Designing a minibinder against Sphingomonas TorD

The target is a protein from Sphingomonas annotated as the cytoplasmic chaperone TorD, and the sequence used here may cover only one domain. Its binding site is a mostly helical patch with a few loop residues alongside. The structures and binding effects that follow may look plausible, but all are computed and none is measured.

Target sequence: MPQPIPSSSHDALRRAVECVGSQAALARLLGIAQPSVWKWLSKGKPLPAEYVLTVEAETGIPKEQLRPDLYRLVTEDPVVIESKGTLR

Starting binder, 84 residues: MKKKKEKIKAKIKKIIKKDMLREFKRFLSSKGINPAYEYEEYLKQFEAVLQSIFDDLEDEDEYDYKRVYRRVRRRLRRWMKRLL

Structure prediction before any mutation:
């Protein structure tokens, strides 16, 4: 299932589910109904923006991985040739 | 009928979004955030959060303005607490 749709943010959601143990556990952590979590996973969706910071706090998965469209490490100029990209 | 209800619902969402944006801007100012430089990123995050809340309420809630407003504001404020 991971391969048909965007991988990075959806993969982070799947890792969050594995980290907390189950879809039911994630739903409980977020205070929501489990069908909501199932719906995100079945549709290949990223974690909804509302929960990104909570999941980061509880699992350690960075918000930049959970929602790179909303939380980037870039400042104003995203020339990622500084210490990360060039020396590795 | 159903089309009328959808139009009223859309109008309610627009009104709530406007109010919540005002509250969010107040919140950012209270934290010393300069909206001229970081406003776009915070606004993008705010908009995504608000949309996800509206999407969730679409399936469960009635279109009672006061009830929807209170639920949206509560969830948005919870998110804002973790933001800053």
């Amino acid at each position: 299932m991971p391969q048909p749709i965007p991988s990075s943010s959806h993969d982070a959601l799947r890792r969050a589910v594995e980290c907390v143990g189950s879809q039911a556990a994630l739903a409980r952590l977020l205070g929501i109904a489990q069908p909501s979590v199932w719906k995100w996973l079945s549709k290949g969706k990223p974690l909804p923006a509302e929960y990104v910071l909570t999941v980061e706090a509880e699992t350690g998965i960075p918000k930049e991985q959970l929602r790179p469209d909303l939380y980037r490490l870039v400042t104003e100029d995203p020339v990622v040739i500084e210490s990360k990209g060039t020396l590795r | 009928m159903k089309k009328k209800k959808e139009k009223i619902k859309a109008k309610i969402k627009k009104i709530i979004k406007k109010d919540m944006l005002r509250e969010f801007k107040r919140f950012l100012s209270s934290k010393g955030i300069n909206p001229a430089y970081e406003y776009e990123e915070y606004l993008k995050q705010f908009e995504a959060v608000l949309q996800s809340i509206f999407d969730d309420l679409e399936d469960e809630d009635e279109y009672d303005y006061k009830r929807v407003y209170r639920r949206v504001r509560r969830r948005l404020r919870r998110w804002m607490k973790r933001l800053l």

On the target, the site includes Ala49, Glu50, Tyr51, Leu53, Thr54, Asp69, Leu70 and Tyr71 in helices, and Pro48, Arg67 and Leu73 in loops. The starting binder meets it with its second helix (Lys44, Gln45, Ala48, Val49 and Ile53) and its third (Arg75, Trp79, Arg82 and Leu83). Each step makes one swap in the reference, meaning the best design so far, and is judged against it.

Step 1 is R82T, which is predicted to bind much worse. In the reference, Arg82 on the binder's third helix lies against the target's Leu53 and Thr54 and hydrogen bonds to Thr54. Threonine is shorter and branches at its beta carbon, a shape that helices tend to dislike. That may matter, but the variant has no reliable pose in which to check.

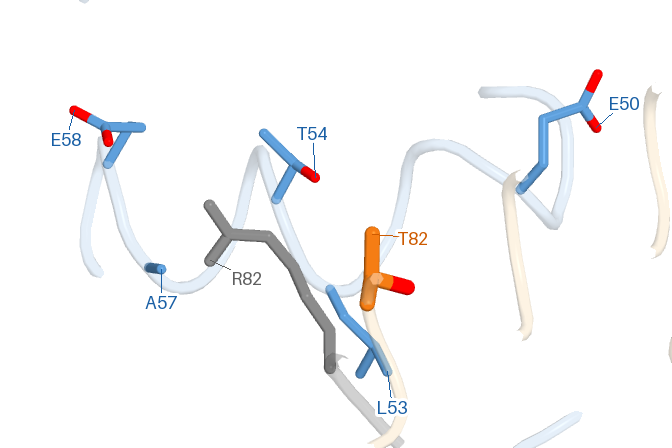
R82T near the target's Glu50, Leu53 and Thr54, with the old side chain in gray, the new one in orange and target residues in blue. Here and below, any dashes link polar atoms that lie close in one sampled model; some don't hold up in repeat predictions, and the text doesn't count them.

Step 2 tries I53Y, and predicted affinity decreases sharply. The binder's Ile53, on the second helix, rests against the target's Glu50. With tyrosine there, the calculation cannot place the binder with confidence. Perhaps the large ring does not fit the space that isoleucine fills.

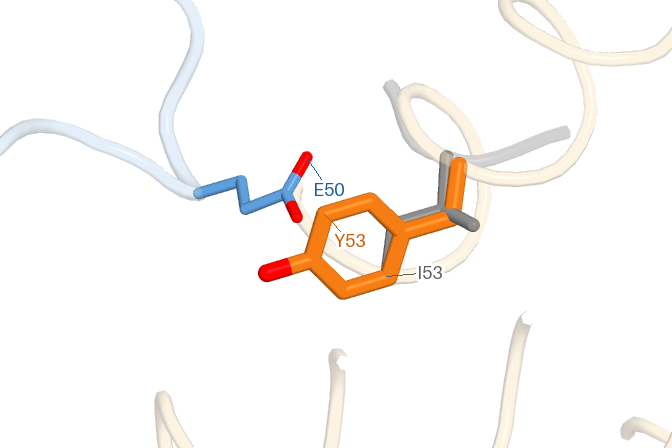
I53Y beside the target's Glu50, with the variant laid onto the earlier design's pose.

In step 3, L83I is strongly disfavored by the calculation. Either side chain at this spot near the end of the third helix touches the target's Leu53, but across the interface the binder's Lys44 loses its packing against the target's Leu70. The two isomers are equally greasy, so the likely issue is shape, with isoleucine branching closer to the backbone.

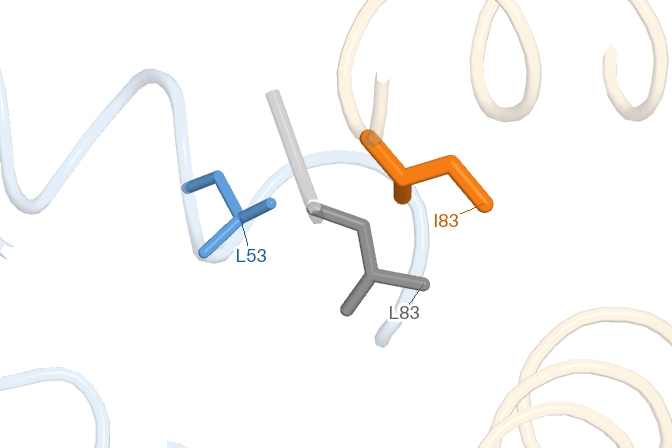
L83I next to the target's Leu53.

Step 4, V49I, is expected to be a much weaker binder. Isoleucine keeps valine's contacts from the second helix to the target's Ala49 and Glu50, but the pose shifts. The binder's Lys44 lets go of the target's Asp69 backbone and Leu70, and its Gln45 comes off the target's Tyr71. One extra carbon seems to be enough to unseat a snug fit.

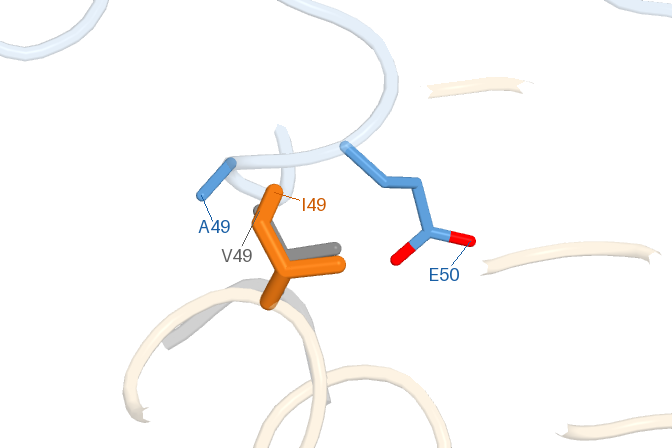
V49I with the target's Ala49 and Glu50.

With A48V in step 5, predicted affinity decreases steeply. Alanine on the second helix touches the target's Leu70, and valine reaches Tyr71 as well. The binder moves, and its Ser52 gains hydrogen bonds to the target's Ala49 backbone and Arg67, while Lys44 and Gln45 lose the same contacts as in step 4. Bulk close to the backbone may be pushing the helix aside, and the new contacts evidently do not compensate.

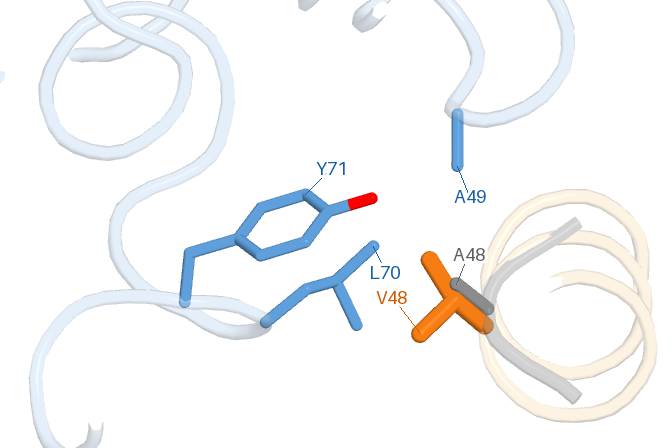
A48V among the target's Ala49, Leu70 and Tyr71, with the old binder laid onto the new pose.

Step 6 makes I53T, which is predicted to bind far worse. Threonine is smaller and more polar than the isoleucine that leans on the target's Glu50, and no dependable pose emerges. Since a larger and a smaller replacement both fare poorly, this binder position probably needs isoleucine's particular size and hydrophobic character.

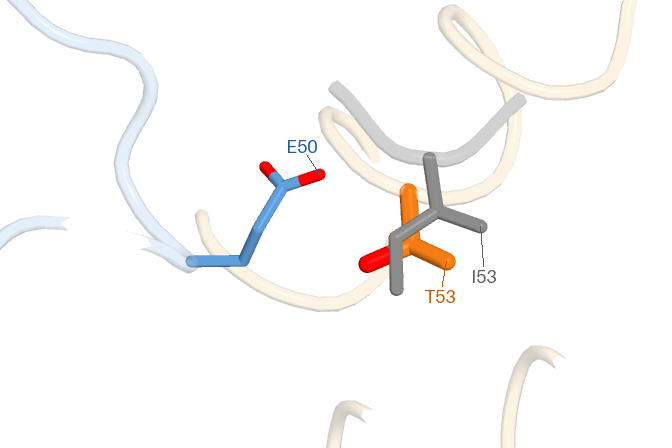
I53T beside the target's Glu50.

In step 7, R82A is favored by the calculation. Alanine gives up arginine's packing and hydrogen bond with the target's Thr54 but still touches Leu53. The pose shifts, so that the binder's Arg78 settles against the target's Glu50 and Tyr51, and its Ser52 hydrogen bonds to the target's Arg67. Meanwhile the binder's Lys44 leaves the target's Asp69 and Leu70, and its Ala48 draws back from Leu70.

A small, helix-friendly residue may allow a better seating, which branched threonine did not offer. The result also suggests that losing the Lys44 contacts cannot by itself explain the earlier drops. R82A is kept and becomes the reference.

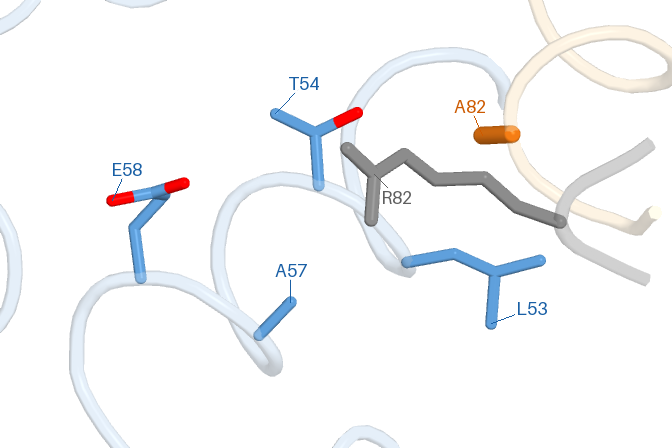
R82A near the target's Leu53, Thr54, Ala57 and Glu58.

Step 8 brings A48R, and predicted affinity increases. In the reference, the binder's Ala48 only grazes the target's Leu70. Arginine lies against both Leu70 and Leu73, and the binder's Trp79 gains a hydrogen bond to the target's Tyr71. Although arginine is charged, its stem is a flexible hydrocarbon chain, which can plausibly span the gap to the leucines without valine's bulk near the backbone. The reference now carries both R82A and A48R.

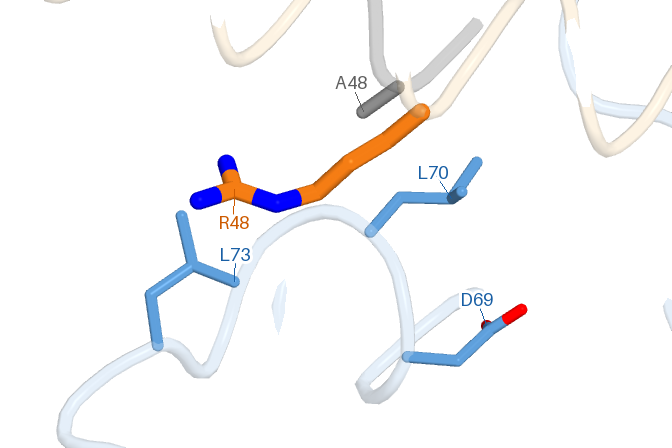
A48R with the target's Asp69, Leu70 and Leu73.

Step 9, Q45L, is predicted to bind about as well as the reference. Like glutamine, leucine on the second helix rests on the target's Tyr71, so the amide appears dispensable. The binder's Arg48 trades its contact with the target's Leu73 for a hydrogen bond to the Leu70 backbone. With no clear gain, Gln45 stays.

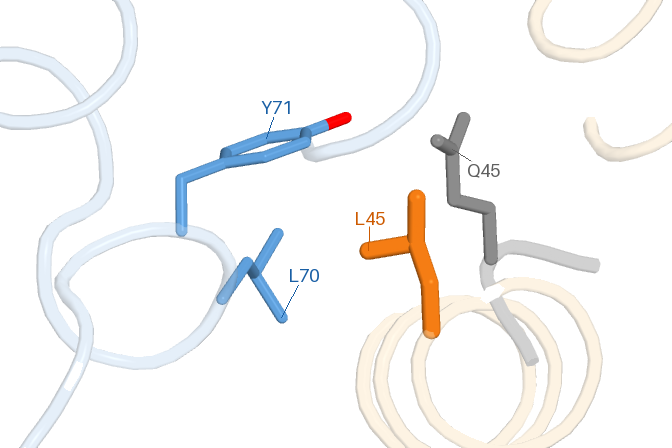
Q45L next to the target's Leu70 and Tyr71.

For Y37K in step 10, predicted affinity is essentially unchanged. The position sits in a binder loop, where neither tyrosine nor lysine makes lasting contact with the target. That probably explains why such different chemistry matters so little, and the swap is not kept.

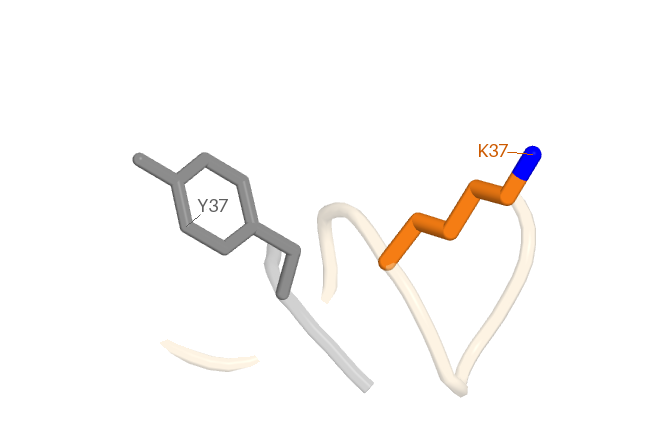
Y37K, with no target residue close enough to draw.

Step 11 tests R75H, which is expected to be a far weaker binder. Arg75, on the binder's third helix, lies along the target's Glu50 and forms a salt bridge with it. Histidine is shorter and mostly uncharged at neutral pH, so it is a poor substitute in that pairing. The variant finds no trustworthy pose, which hints that the salt bridge helps locate the binder.

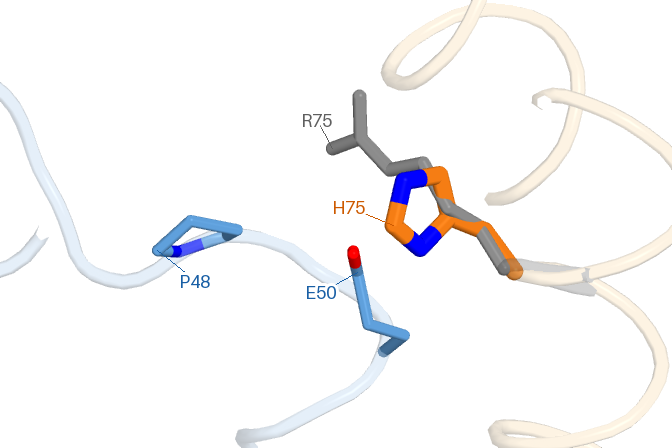
R75H near the target's Pro48 and Glu50, with the variant laid onto the earlier design's pose.

In step 12, K4L is neither favored nor disfavored by the calculation. This position on the binder's first helix has no steady contact with the target as lysine or as leucine. The added hydrophobic surface finds no partner on the target, and Lys4 remains.

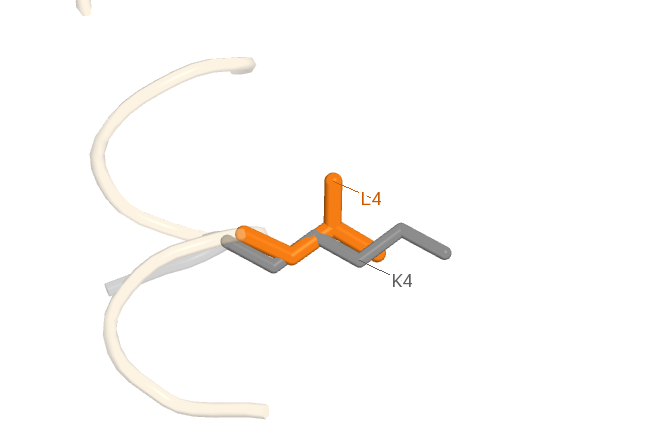
K4L, with the old binder laid onto the new pose and no target residue close enough to draw.

Step 13 is R48F, and predicted affinity decreases heavily. Phenylalanine keeps arginine's contact with the target's Leu70 but misses Leu73, and the binder's Arg78 slips off the target's Tyr51. A greasy ring might seem a natural match for leucines. Taken with the valine result, however, this suggests that reach and flexibility count for more here than hydrophobicity.

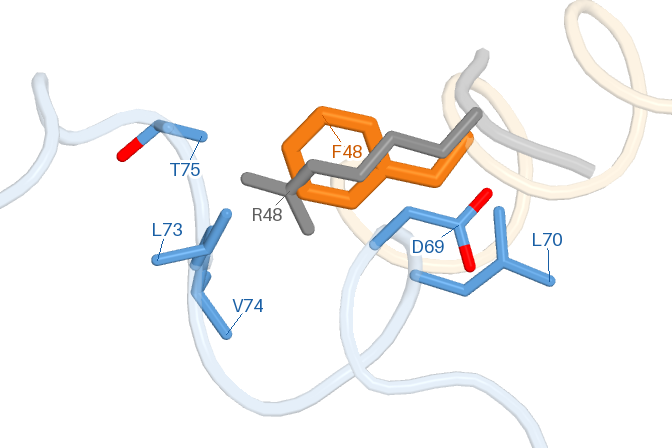
R48F with the target's Asp69, Leu70, Leu73, Val74 and Thr75.

K17R, in step 14, is expected to be neither a stronger nor a weaker binder. The swap preserves a positive charge on the first helix, and neither side chain engages the target in a sustained way. The reference keeps Lys17.

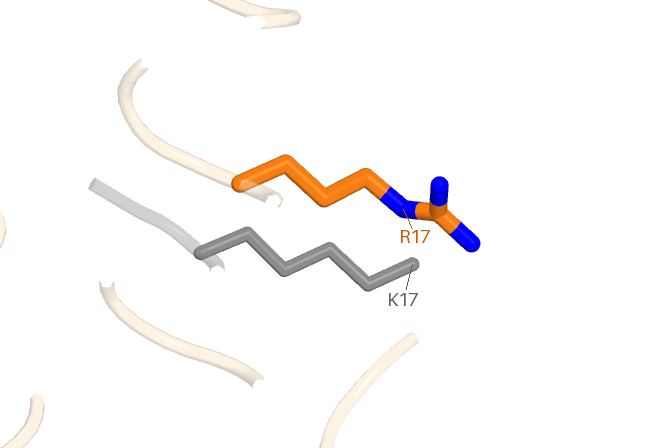
K17R, with no target residue near enough to show.

Step 15 tries E40R, and predicted affinity holds roughly level. The position is on the binder's second helix, but neither glutamate nor arginine settles against the target. Even a charge reversal seems to matter little without a partner, and Glu40 is retained.

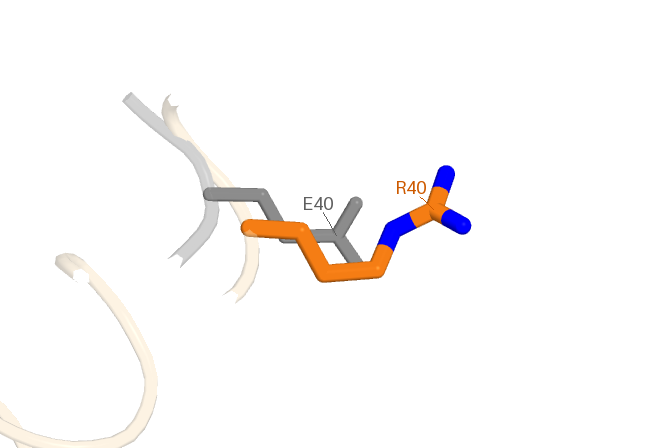
E40R, with no target residue within drawing range.

In step 16, L83Y is predicted to bind about the same as the reference. Tyrosine takes over leucine's contact with the target's Leu53, and the binder's Gln45 picks up a hydrogen bond to the target's Leu70 backbone. There seems to be room for a ring here, so isoleucine's trouble was more likely branching than size, though it was tested on a different reference. Leu83 stays.

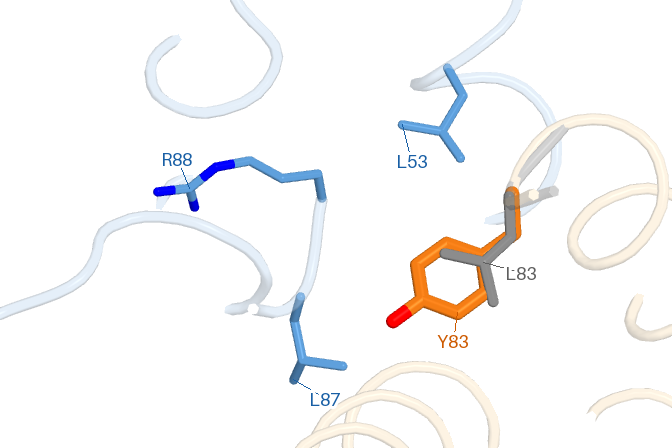
L83Y with the target's Leu53, Leu87 and Arg88, with the old binder laid onto the new pose.

Step 17, R75V, is heavily disfavored by the calculation. Valine touches the target's Ala49 and Glu50 but cannot form arginine's salt bridge, and the binder adopts a different pose. Together with the histidine result, this points to a need for a long, positively charged side chain opposite Glu50.

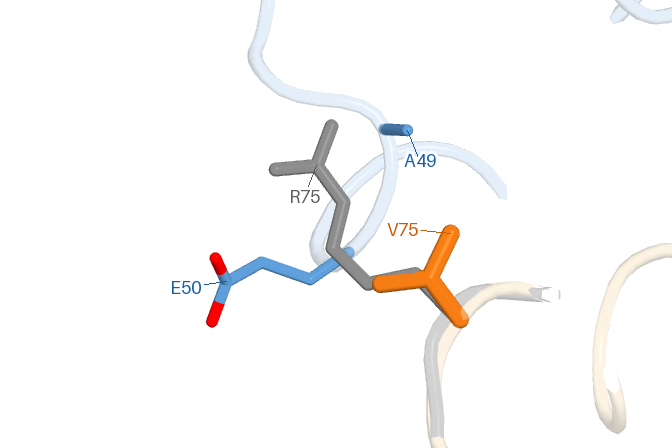
R75V near the target's Ala49 and Glu50, with the old binder laid onto the new pose.

The best design overall is the one from step 8, carrying R82A and A48R. It is predicted to bind much better than the starting design, and its interface is modelled with confidence.

Final sequence: MKKKKEKIKAKIKKIIKKDMLREFKRFLSSKGINPAYEYEEYLKQFERVLQSIFDDLEDEDEYDYKRVYRRVRRRLRRWMKALL

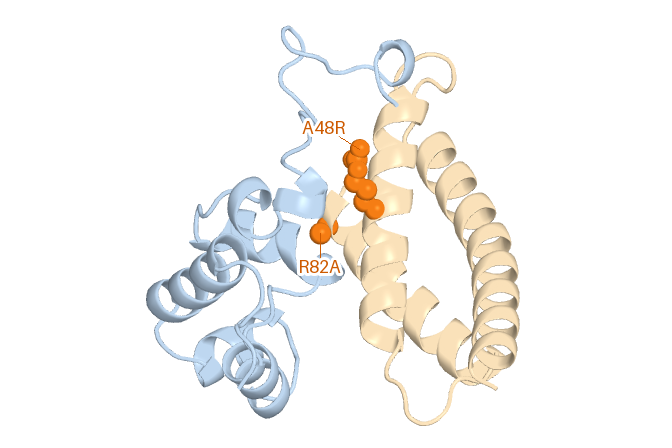
The final complex, with the target in pale blue, the binder in pale orange and the side chains that differ from the start as orange spheres.

The predictions favor a binder whose third helix gathers around the target's Glu50 and Leu53. The binder's Arg75 supplies the salt bridge to Glu50, Arg78 lies on Glu50 and Tyr51, and Trp79 covers Glu50 and Leu53 while hydrogen bonding to Tyr71. Facing the target's Leu53, they favor a small alanine at binder position 82, and leucine or tyrosine at 83. On the second helix they favor a long, flexible arginine at 48 to reach the target's Leu70 and Leu73, with glutamine or leucine at 45 against its Tyr71. The binder's Ser52 adds a hydrogen bond to the target's Arg67, although Ser52, Arg78 and Trp79 were never varied.

The calculations argue against replacing the binder's Arg75 with a short, neutral residue, against beta-branched side chains at 48, 82 and 83, and against phenylalanine at 48. They also favor leaving its Val49 and Ile53 alone, judging by swaps in the starting design. The swaps tried at binder positions 4, 17, 37 and 40, which make no steady contact with the target, offer no predicted benefit.